A lysine at the start of a short loop, with arginines on the helices to either side, marked the site on the BUD31 homolog where an antibody Fv was modelled. The structures and outcomes that follow are predictions from computation, and none was checked by experiment.

Target: MPKVRRSRKPPPDGWELIEPTLEELEQKMREAETEPHEGKRITESLWPIFKIHHQKTRYIYDLFYRRKAISRELYDYCLKEKIADGNLIAKWKKSGYENLCCLRCIQTRDTNFGTNCICRVPKCKLEEGRIVECVHCGCRGCSG

Starting Fv: VH: QVQLVESGPGRVKPSQTLSLTCTVSGDSNPMDDKLLNWIRQPAGKELEWIGRINSDGLTLYNPSLKSRVTISVDRSKNEFSLTLNSVTAADTAVYFCGRQPEGGPIDYWGQGTLVTVSS VL: AIQMTQSPSTLSASVGDRVTITCRASQDVEHALAWYQQKPGKAPKLLIYDADTLQSGVPTRFSGSGSGTEFTLTISSLQPDDFASYYCQQNDDYDTFGRGTKVEIK

Here is the predicted structure of the unmutated complex.
């Protein structure tokens, strides 16, 4: 659920280059939050919200670390304004977590038996033909 | 095997516009998923990064030069260009282009071209 | 802008010497630091990236270390081909280069 944030300062240089993409993702978030979920499981109705949160965060992360298209000032602004999830980014910097879909998938208190979400299981440890479906975002696996 | 070659006039008059082109060769798709940089070095001085254009066409410029710099790309010709407006003698330098893989360093440099700003 | 302070500015050494060059960033750049070698009239050549990763084709006598704000390039046994200028470069926020270290024959 993105909120309109009113800044007391103008955004850093480069904001105009990334704002259209961020607005598009926020529009998709608003649509996902208001979409009827009749006939869907409760978890499926939340999948788009987690996916869009991940997309916004991945967009900012890639622009700064891989594509080198924004300054650190603009990157920090996006973290401070909660446009991107600094905690998720911190996990992506650790080996084995480069593709983590969301933080809840590694919060063992949120799962039965204190284990990570099934999407964290490497494909080589799964039975052949097993279908993986993340309970939070519906992804087919995010282990590196 | 990747090669970068700078080209353009070796001399530019003060207040005019410096324009350079870098041609990238050596791979079938030498600019795909690459960051494309311009760097300069005045005689006997340190290297100065001018800016880059990334694979999505987004640009990032050195703040000290931002008001005068444009970097553009022509993917059909495997070329990218530097435009620097309103030059002065302080812009006299060897100009290098550099290719950078996403997430990595500048790994290939051109040999450089000297641009002298004088009457 | 992140300033890079490189030392020494000039270093005199003999073949076989161990050479150490340092680079200090004005703020934390994590591991986003590269080392380049440049000979007169030539383009810089990448030696080390991500602070300590040796570029393919670079002799193993070159090594890098450090993170955050302080970084070191070491040449374990100087060879005749190593007399050149060396530059560090951060790419955490806009790219900035050190002023260079000229390694000269003693």
């Amino acid at each position: 659920m993105p909120k309109v944030r009113r800044s007391r300062k103008p955004p850093p240089d480069g904001w105009e280059l990334i704002e259209p993409t961020l607005e598009e993702l926020e529009q998709k978030m608003r649509e996902a939050e208001t979409e009827p979920h009749e006939g869907k499981r409760i978890t499926e109705s939340l999948w788009p919200i987690f996916k869009i949160h991940h997309q916004k965060t991945r967009y900012i992360y890639d622009l700064f670390y891989r594509r080198k298209a924004i300054s650190r000032e603009l990157y920090d602004y996006c973290l401070k304004e909660k446009i991107a999830d600094g905690n998720l980014i911190a996990k992506w910097k650790k080996s084995g977590y480069e593709n983590l879909c969301c933080l809840r998938c590694i919060q063992t208190r949120d799962t039965n038996f204190g284990t990570n979400c099934i999407c964290r299981v490497p494909k080589c440890k799964l039975e052949e033909g097993r279908i993986v479906e993340c309970v939070h975002c519906g992804c087919r696996g995010c282990s590196g | 095997q990747v090669q970068l070659v700078e080209s353009g006039p070796g001399r530019v008059k003060p207040s005019q516009t410096l324009s350079l082109t870098c041609t990238v060769s050596g791979d079938s798709n030498p600019m795909d998923d690459k960051l494309l940089n311009w760097i300069r070095q005045p005689a006997g001085k340190e290297l100065e990064w001018i800016g880059r254009i990334n694979s999505d066409g987004l640009t990032l410029y050195n703040p000290s030069l931002k008001s005068r710099v444009t970097i553009s790309v022509d993917r059909s010709k495997n070329e990218f260009s530097l435009t620097l407006n309103s030059v002065t003698a302080a812009d006299t330098a060897v100009y290098f282009c550099g290719r950078q893989p996403e997430g990595g360093p500048i790994d290939y440099w051109g040999q450089g071209t000297l641009v002298t700003v004088s009457s | 802008a992140i300033q890079m302070t490189q030392s020494p500015s000039t270093l005199s050494a003999s073949v076989g010497d161990r050479v150490t060059i340092t680079c200090r960033a004005s703020q934390d750049v994590e591991h986003a630091l590269a080392w380049y070698q440049q000979k007169p009239g030539k383009a810089p050549k990448l030696l080390i990236y991500d602070a300590d990763t040796l570029q393919s084709g670079v002799p193993t006598r070159f090594s890098g270390s450090g993170s955050g704000t302080e970084f070191t390039l070491t040449i374990s046994s100087l060879q005749p081909d190593d007399f050149a200028s060396y530059y560090c470069q951060q790419n955490d926020d806009y790219d900035t280069f050190g002023r260079g270290t000229k390694v000269e024959i003693k």

H: and L: denote the antibody's heavy and light chains, and target residues have no prefix; numbering is sequential along each chain. The lysine was K68, with R66 and R67 before it and A69, I70, S71 and R72 after it. Each trial was built on and compared with the best design so far, called the reference.

Trial 1 tested H:E102Q, and the bottom line was far poorer predicted binding. In CDR-H3, H:E102 had packed against R66 and formed salt bridges with R66 and R67. The mutant could not be placed reliably on the target. Glutamine keeps roughly the shape of glutamate without its charge, so the negative charge probably mattered beside these arginines.

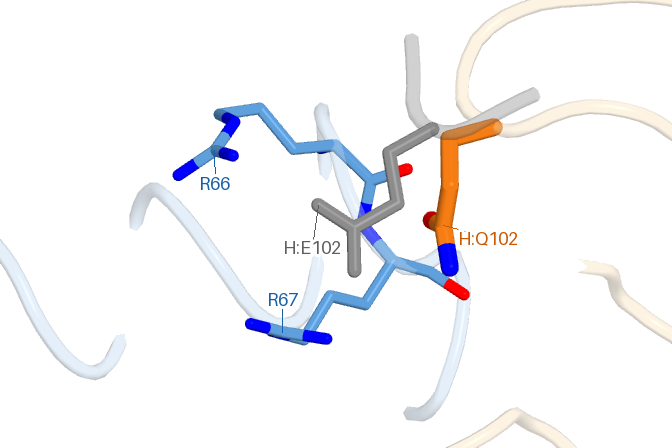
H:E102Q beside R66 and R67, with the old side chain in gray, the new one in orange and target residues in blue. Here and below, any dashes link polar atoms that lie close in one sampled model; some don't hold up in repeat predictions, and the text doesn't count them.

In trial 2, H:R52L/H:N54S gave a large loss of predicted affinity. Both positions lay in CDR-H2, where H:R52 had rested against K68 and hydrogen-bonded to its backbone, while H:N54 only grazed R67 and A69. No convincing complex emerged. A leucine side chain cannot donate that hydrogen bond, but this pair alone could not show which mutation was responsible.

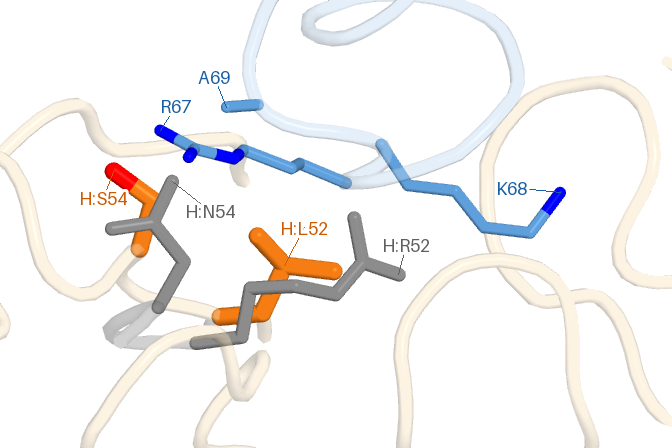
H:R52L/H:N54S with R67, K68 and A69.

The change in trial 3 was H:S55T, and the modelled hold on the target became tighter. Neither serine nor threonine made lasting contact with the target from this CDR-H2 position, so the contacts did not explain the gain. The branched threonine may have steadied the loop. This variant became the reference.

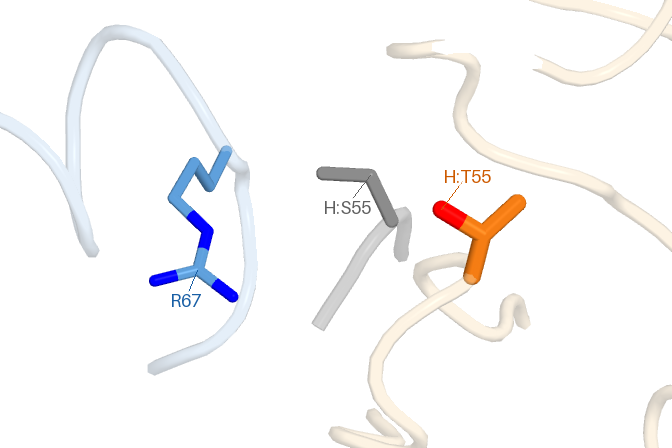
H:S55T with R67.

Trial 4, H:E102Y/L:D92M, was predicted to impair binding severely. It removed two acids, the one paired with R66 and the one in CDR-L3 paired with R72, and left the binding mode uncertain. Losing the charge at H:102 could have sufficed, given trial 1, so little could be concluded about the methionine.

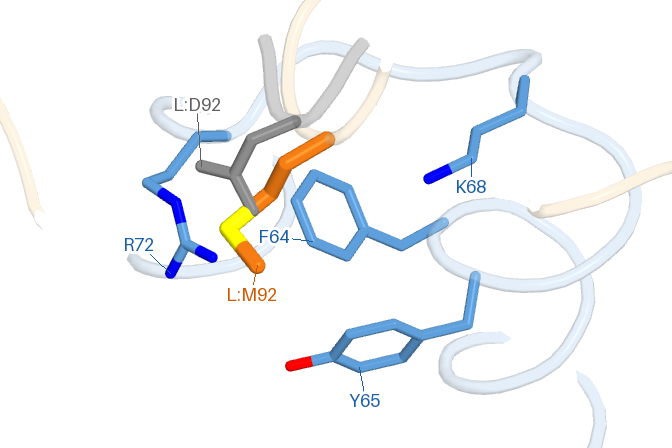
L:D92M, laid onto the earlier design's pose, with F64, Y65, K68 and R72.

For trial 5, H:N54V/L:H31D, the model indicated improved binding. In the reference, H:N54 had hydrogen-bonded to the R67 backbone; valine packed against R67 instead. Position L:31, in CDR-L1, had no persistent contact before or after. Valine may have suited the aliphatic part of the arginine, and an added acid may have suited the basic site, but the two effects were not separated. Both mutations joined H:S55T in the new reference.

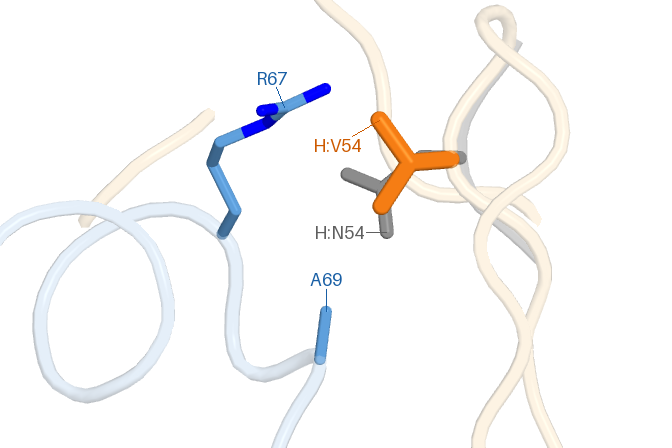
H:N54V with R67 and A69.

Trial 6 introduced H:R52F/H:G103A, and the binder was predicted to be far looser than the reference. No dependable pose was found. Phenylalanine could not reproduce the hydrogen bond from H:R52 to K68. H:G103, in CDR-H3, had bonded to R66 backbone to backbone, an approach close enough that even a methyl group might interfere. Either mutation could have done the damage.

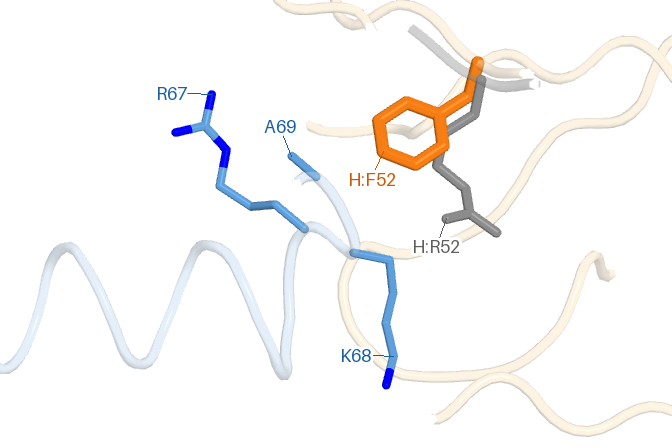
H:R52F, laid onto the earlier design's pose, with R67, K68 and A69.

With H:L60N/L:D92W, trial 7 came down to much poorer predicted binding. H:L60, in CDR-H2, had covered A69 and I70; asparagine kept A69 and bonded to the K68 backbone but lost I70. Tryptophan at L:92 traded the R72 salt bridge for packing against F64, Y65 and R72. Elsewhere, H:E102 lost its bridge to R66, and L:E30 in CDR-L1 lost its hydrogen bond and packing with Y65. The new contacts apparently failed to make up for the old ones, though neither mutation could be singled out.

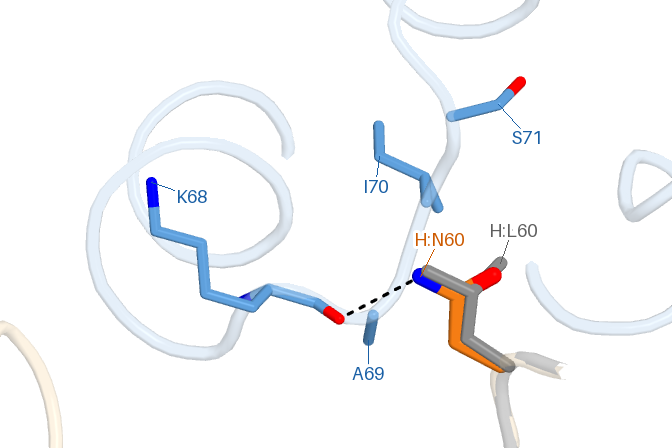
H:L60N with K68, A69, I70 and S71.

In trial 8, H:L60I left predicted affinity about level. Isoleucine covered A69 and I70 as leucine had. Nearby, L:N91 gained packing against K68 while H:L35 lost it. This nonpolar patch seemed to accept either aliphatic shape, and the reference kept its leucine.

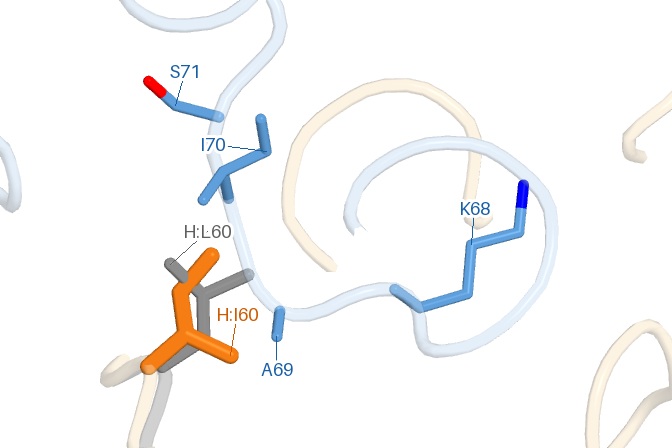
H:L60I with K68, A69, I70 and S71.

Trial 9 made the change H:L35F/H:V54F, and the modelled grip was far looser. H:L35, in CDR-H1, had lain against both R67 and K68, whereas phenylalanine touched only R67. The ring at H:54 kept R67 and added A69. Two larger side chains beside the same arginine may have crowded the site, but their separate costs could not be read from this trial.

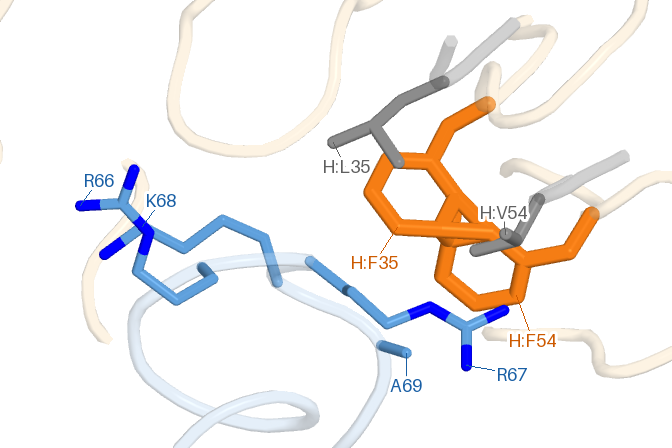
H:L35F/H:V54F with R66, R67, K68 and A69.

In trial 10, H:R52L on its own was a large predicted impairment. The packing and backbone hydrogen bond at K68 gave way to a complex with no well-defined arrangement. The mutation was therefore damaging without H:N54S. An arginine facing a basic site may look unfavorable, but this one bonded to the backbone, and its reach and hydrogen-bond donors probably outweighed any repulsion.

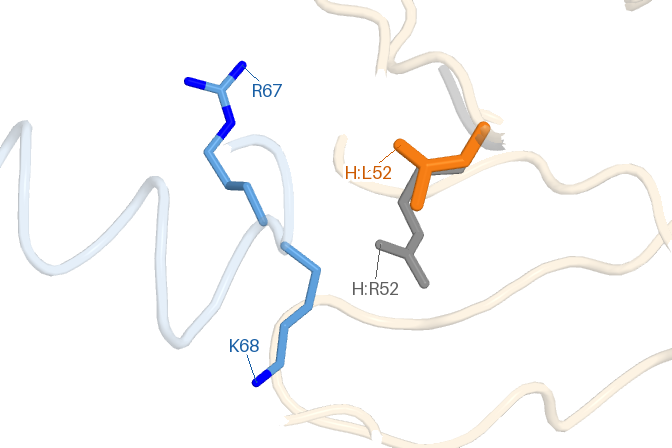
H:R52L, laid onto the earlier design's pose, with R67 and K68.

The model's answer in trial 11, H:L35W/H:T59I, was greatly impaired binding. H:L35 had packed against R67 and K68, while H:T59 in CDR-H2 had only brushed L17 and A69. The variant did not dock convincingly. A bulky tryptophan in the more central position was the likelier cause, although the isoleucine was not tested separately.

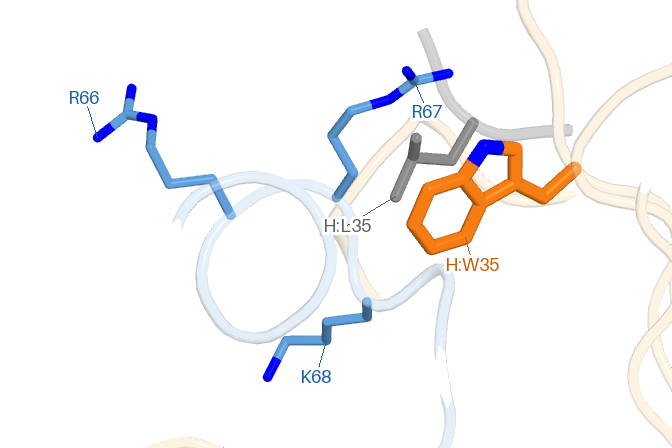
H:L35W with R66, R67 and K68.

Trial 12, H:V54Y, gave a binder predicted to be on par with the reference. Tyrosine packed against R67 just as valine had. The position evidently had room for a ring, which suggested that aromatic bulk at H:54 alone did not explain trial 9. Valine was retained.

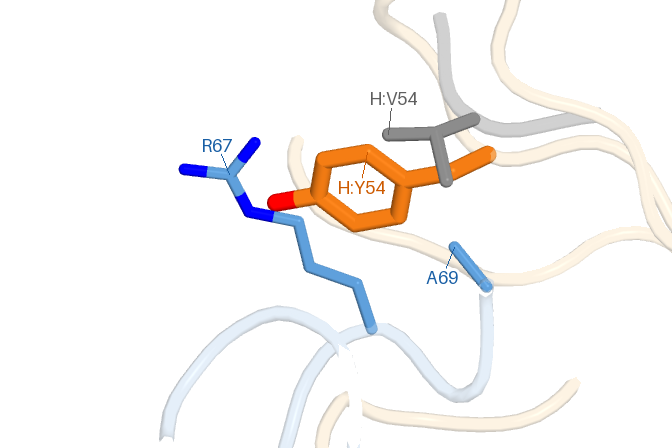
H:V54Y with R67 and A69.

For H:R52N/L:D93S in trial 13, the upshot was far poorer predicted binding. H:R52 had held K68, and L:D93 in CDR-L3 had packed against R72 and hydrogen-bonded to its backbone. With both shortened, the model settled on no trustworthy pose. Asparagine can donate hydrogen bonds but may have been too short to reach K68; the serine's share of the loss remained unknown.

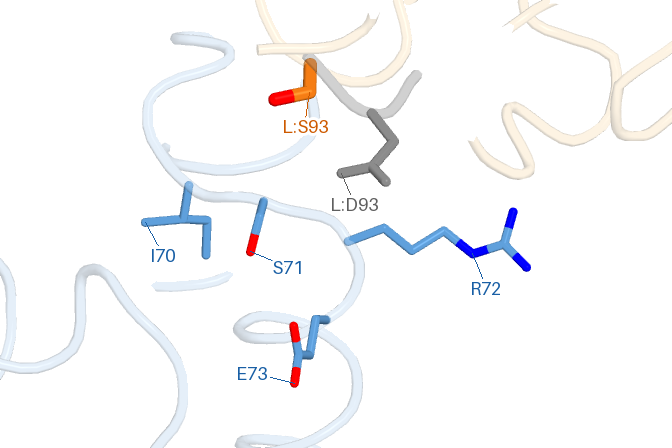
L:D93S with I70, S71, R72 and E73.

In trial 14, H:P105G/L:D92L came out at parity in predicted affinity. Position H:105, in CDR-H3, made no sustained contact either way. Leucine at L:92 gave up the R72 salt bridge and packed against F64 and Y65. L:E30 also lost its bridge to R72, while L:D28 gained a backbone hydrogen bond to that arginine and L:N91 gained packing against K68. These gains may have offset the losses, so the acid at L:92 appeared replaceable, at least in this pairing. The reference stayed as it was.

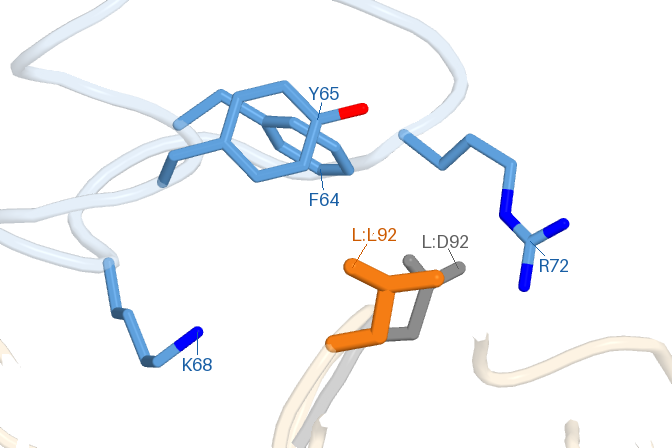
L:D92L with F64, Y65, K68 and R72.

The change in trial 15, H:L58T/L:N91R, loosened the predicted hold. H:L58 in CDR-H2 had packed against A69, which the smaller threonine scarcely reached. L:N91 in CDR-L3 had made a backbone hydrogen bond to K68, which arginine only skimmed. H:L35 also lost K68, and H:E102 lost its bridge to R66. Thinner packing and a new positive charge beside the lysine were both plausible causes.

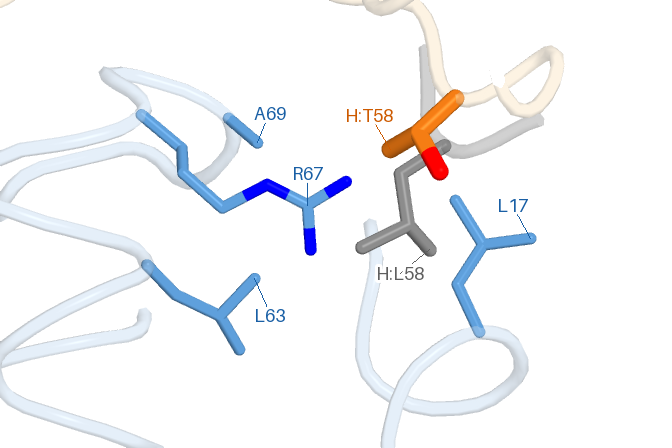
H:L58T with L17, L63, R67 and A69.

Trial 16, H:L35F alone, was a probable impairment in the model, though milder than the pair in trial 9. Phenylalanine again kept R67 and lost K68, while H:V54 gained packing against A69. Since trial 8 had lost the same K68 contact without penalty, albeit with L:N91 taking it up, the ring's bulk and shape may have mattered as well.

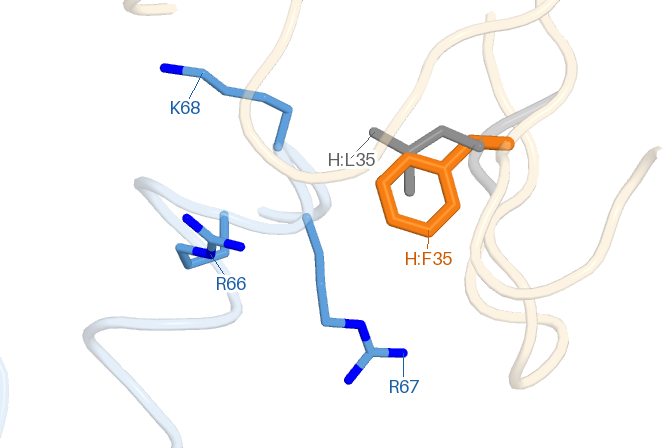
H:L35F with R66, R67 and K68.

The best design overall came from trial 5 and carried H:S55T/H:N54V/L:H31D. It was predicted to bind far better than the starting Fv, with moderate confidence in the modelled interface.

Final Fv: VH: QVQLVESGPGRVKPSQTLSLTCTVSGDSNPMDDKLLNWIRQPAGKELEWIGRIVTDGLTLYNPSLKSRVTISVDRSKNEFSLTLNSVTAADTAVYFCGRQPEGGPIDYWGQGTLVTVSS VL: AIQMTQSPSTLSASVGDRVTITCRASQDVEDALAWYQQKPGKAPKLLIYDADTLQSGVPTRFSGSGSGTEFTLTISSLQPDDFASYYCQQNDDYDTFGRGTKVEIK

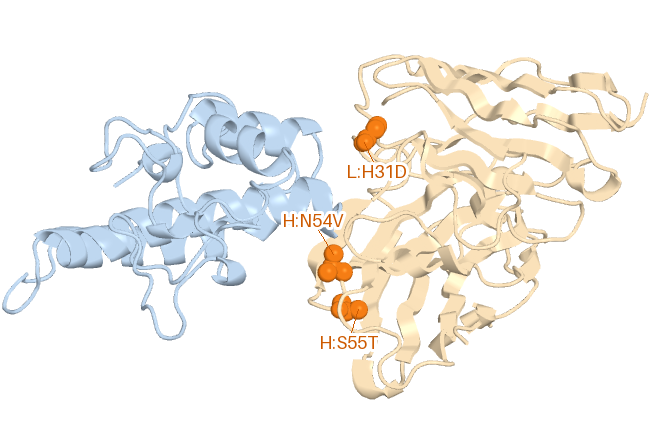
The whole final complex, with the target in pale blue, the binder in pale orange and side chains that differ from the start as orange spheres.

The predictions favored a binder that met the target's basic side chains with acids and gripped the backbone around K68. The clearest preferences were glutamate at H:102 for R66, arginine at H:52 for the K68 backbone, and leucine rather than a ring at H:35, against R67 and K68. Leucine or isoleucine at H:60 suited A69 and I70, and valine or tyrosine at H:54 suited R67. Threonine at H:55 helped without steady contact, while aspartate at L:31 was favored only as part of a pair.

H:G103, H:L58, L:N91 and L:D93 were changed only in losing pairs, so keeping them was the cautious choice. The contacts of H:D56 with R67, H:K66 with D13, L:E30 with Y65 and R72, and L:Y94 with S71 were never probed directly. At L:92, either an acid facing R72 or a leucine against F64 and Y65 appeared workable. Above all, the predictions argued against neutralizing H:102, replacing the arginine at H:52, or putting an aromatic side chain at H:35.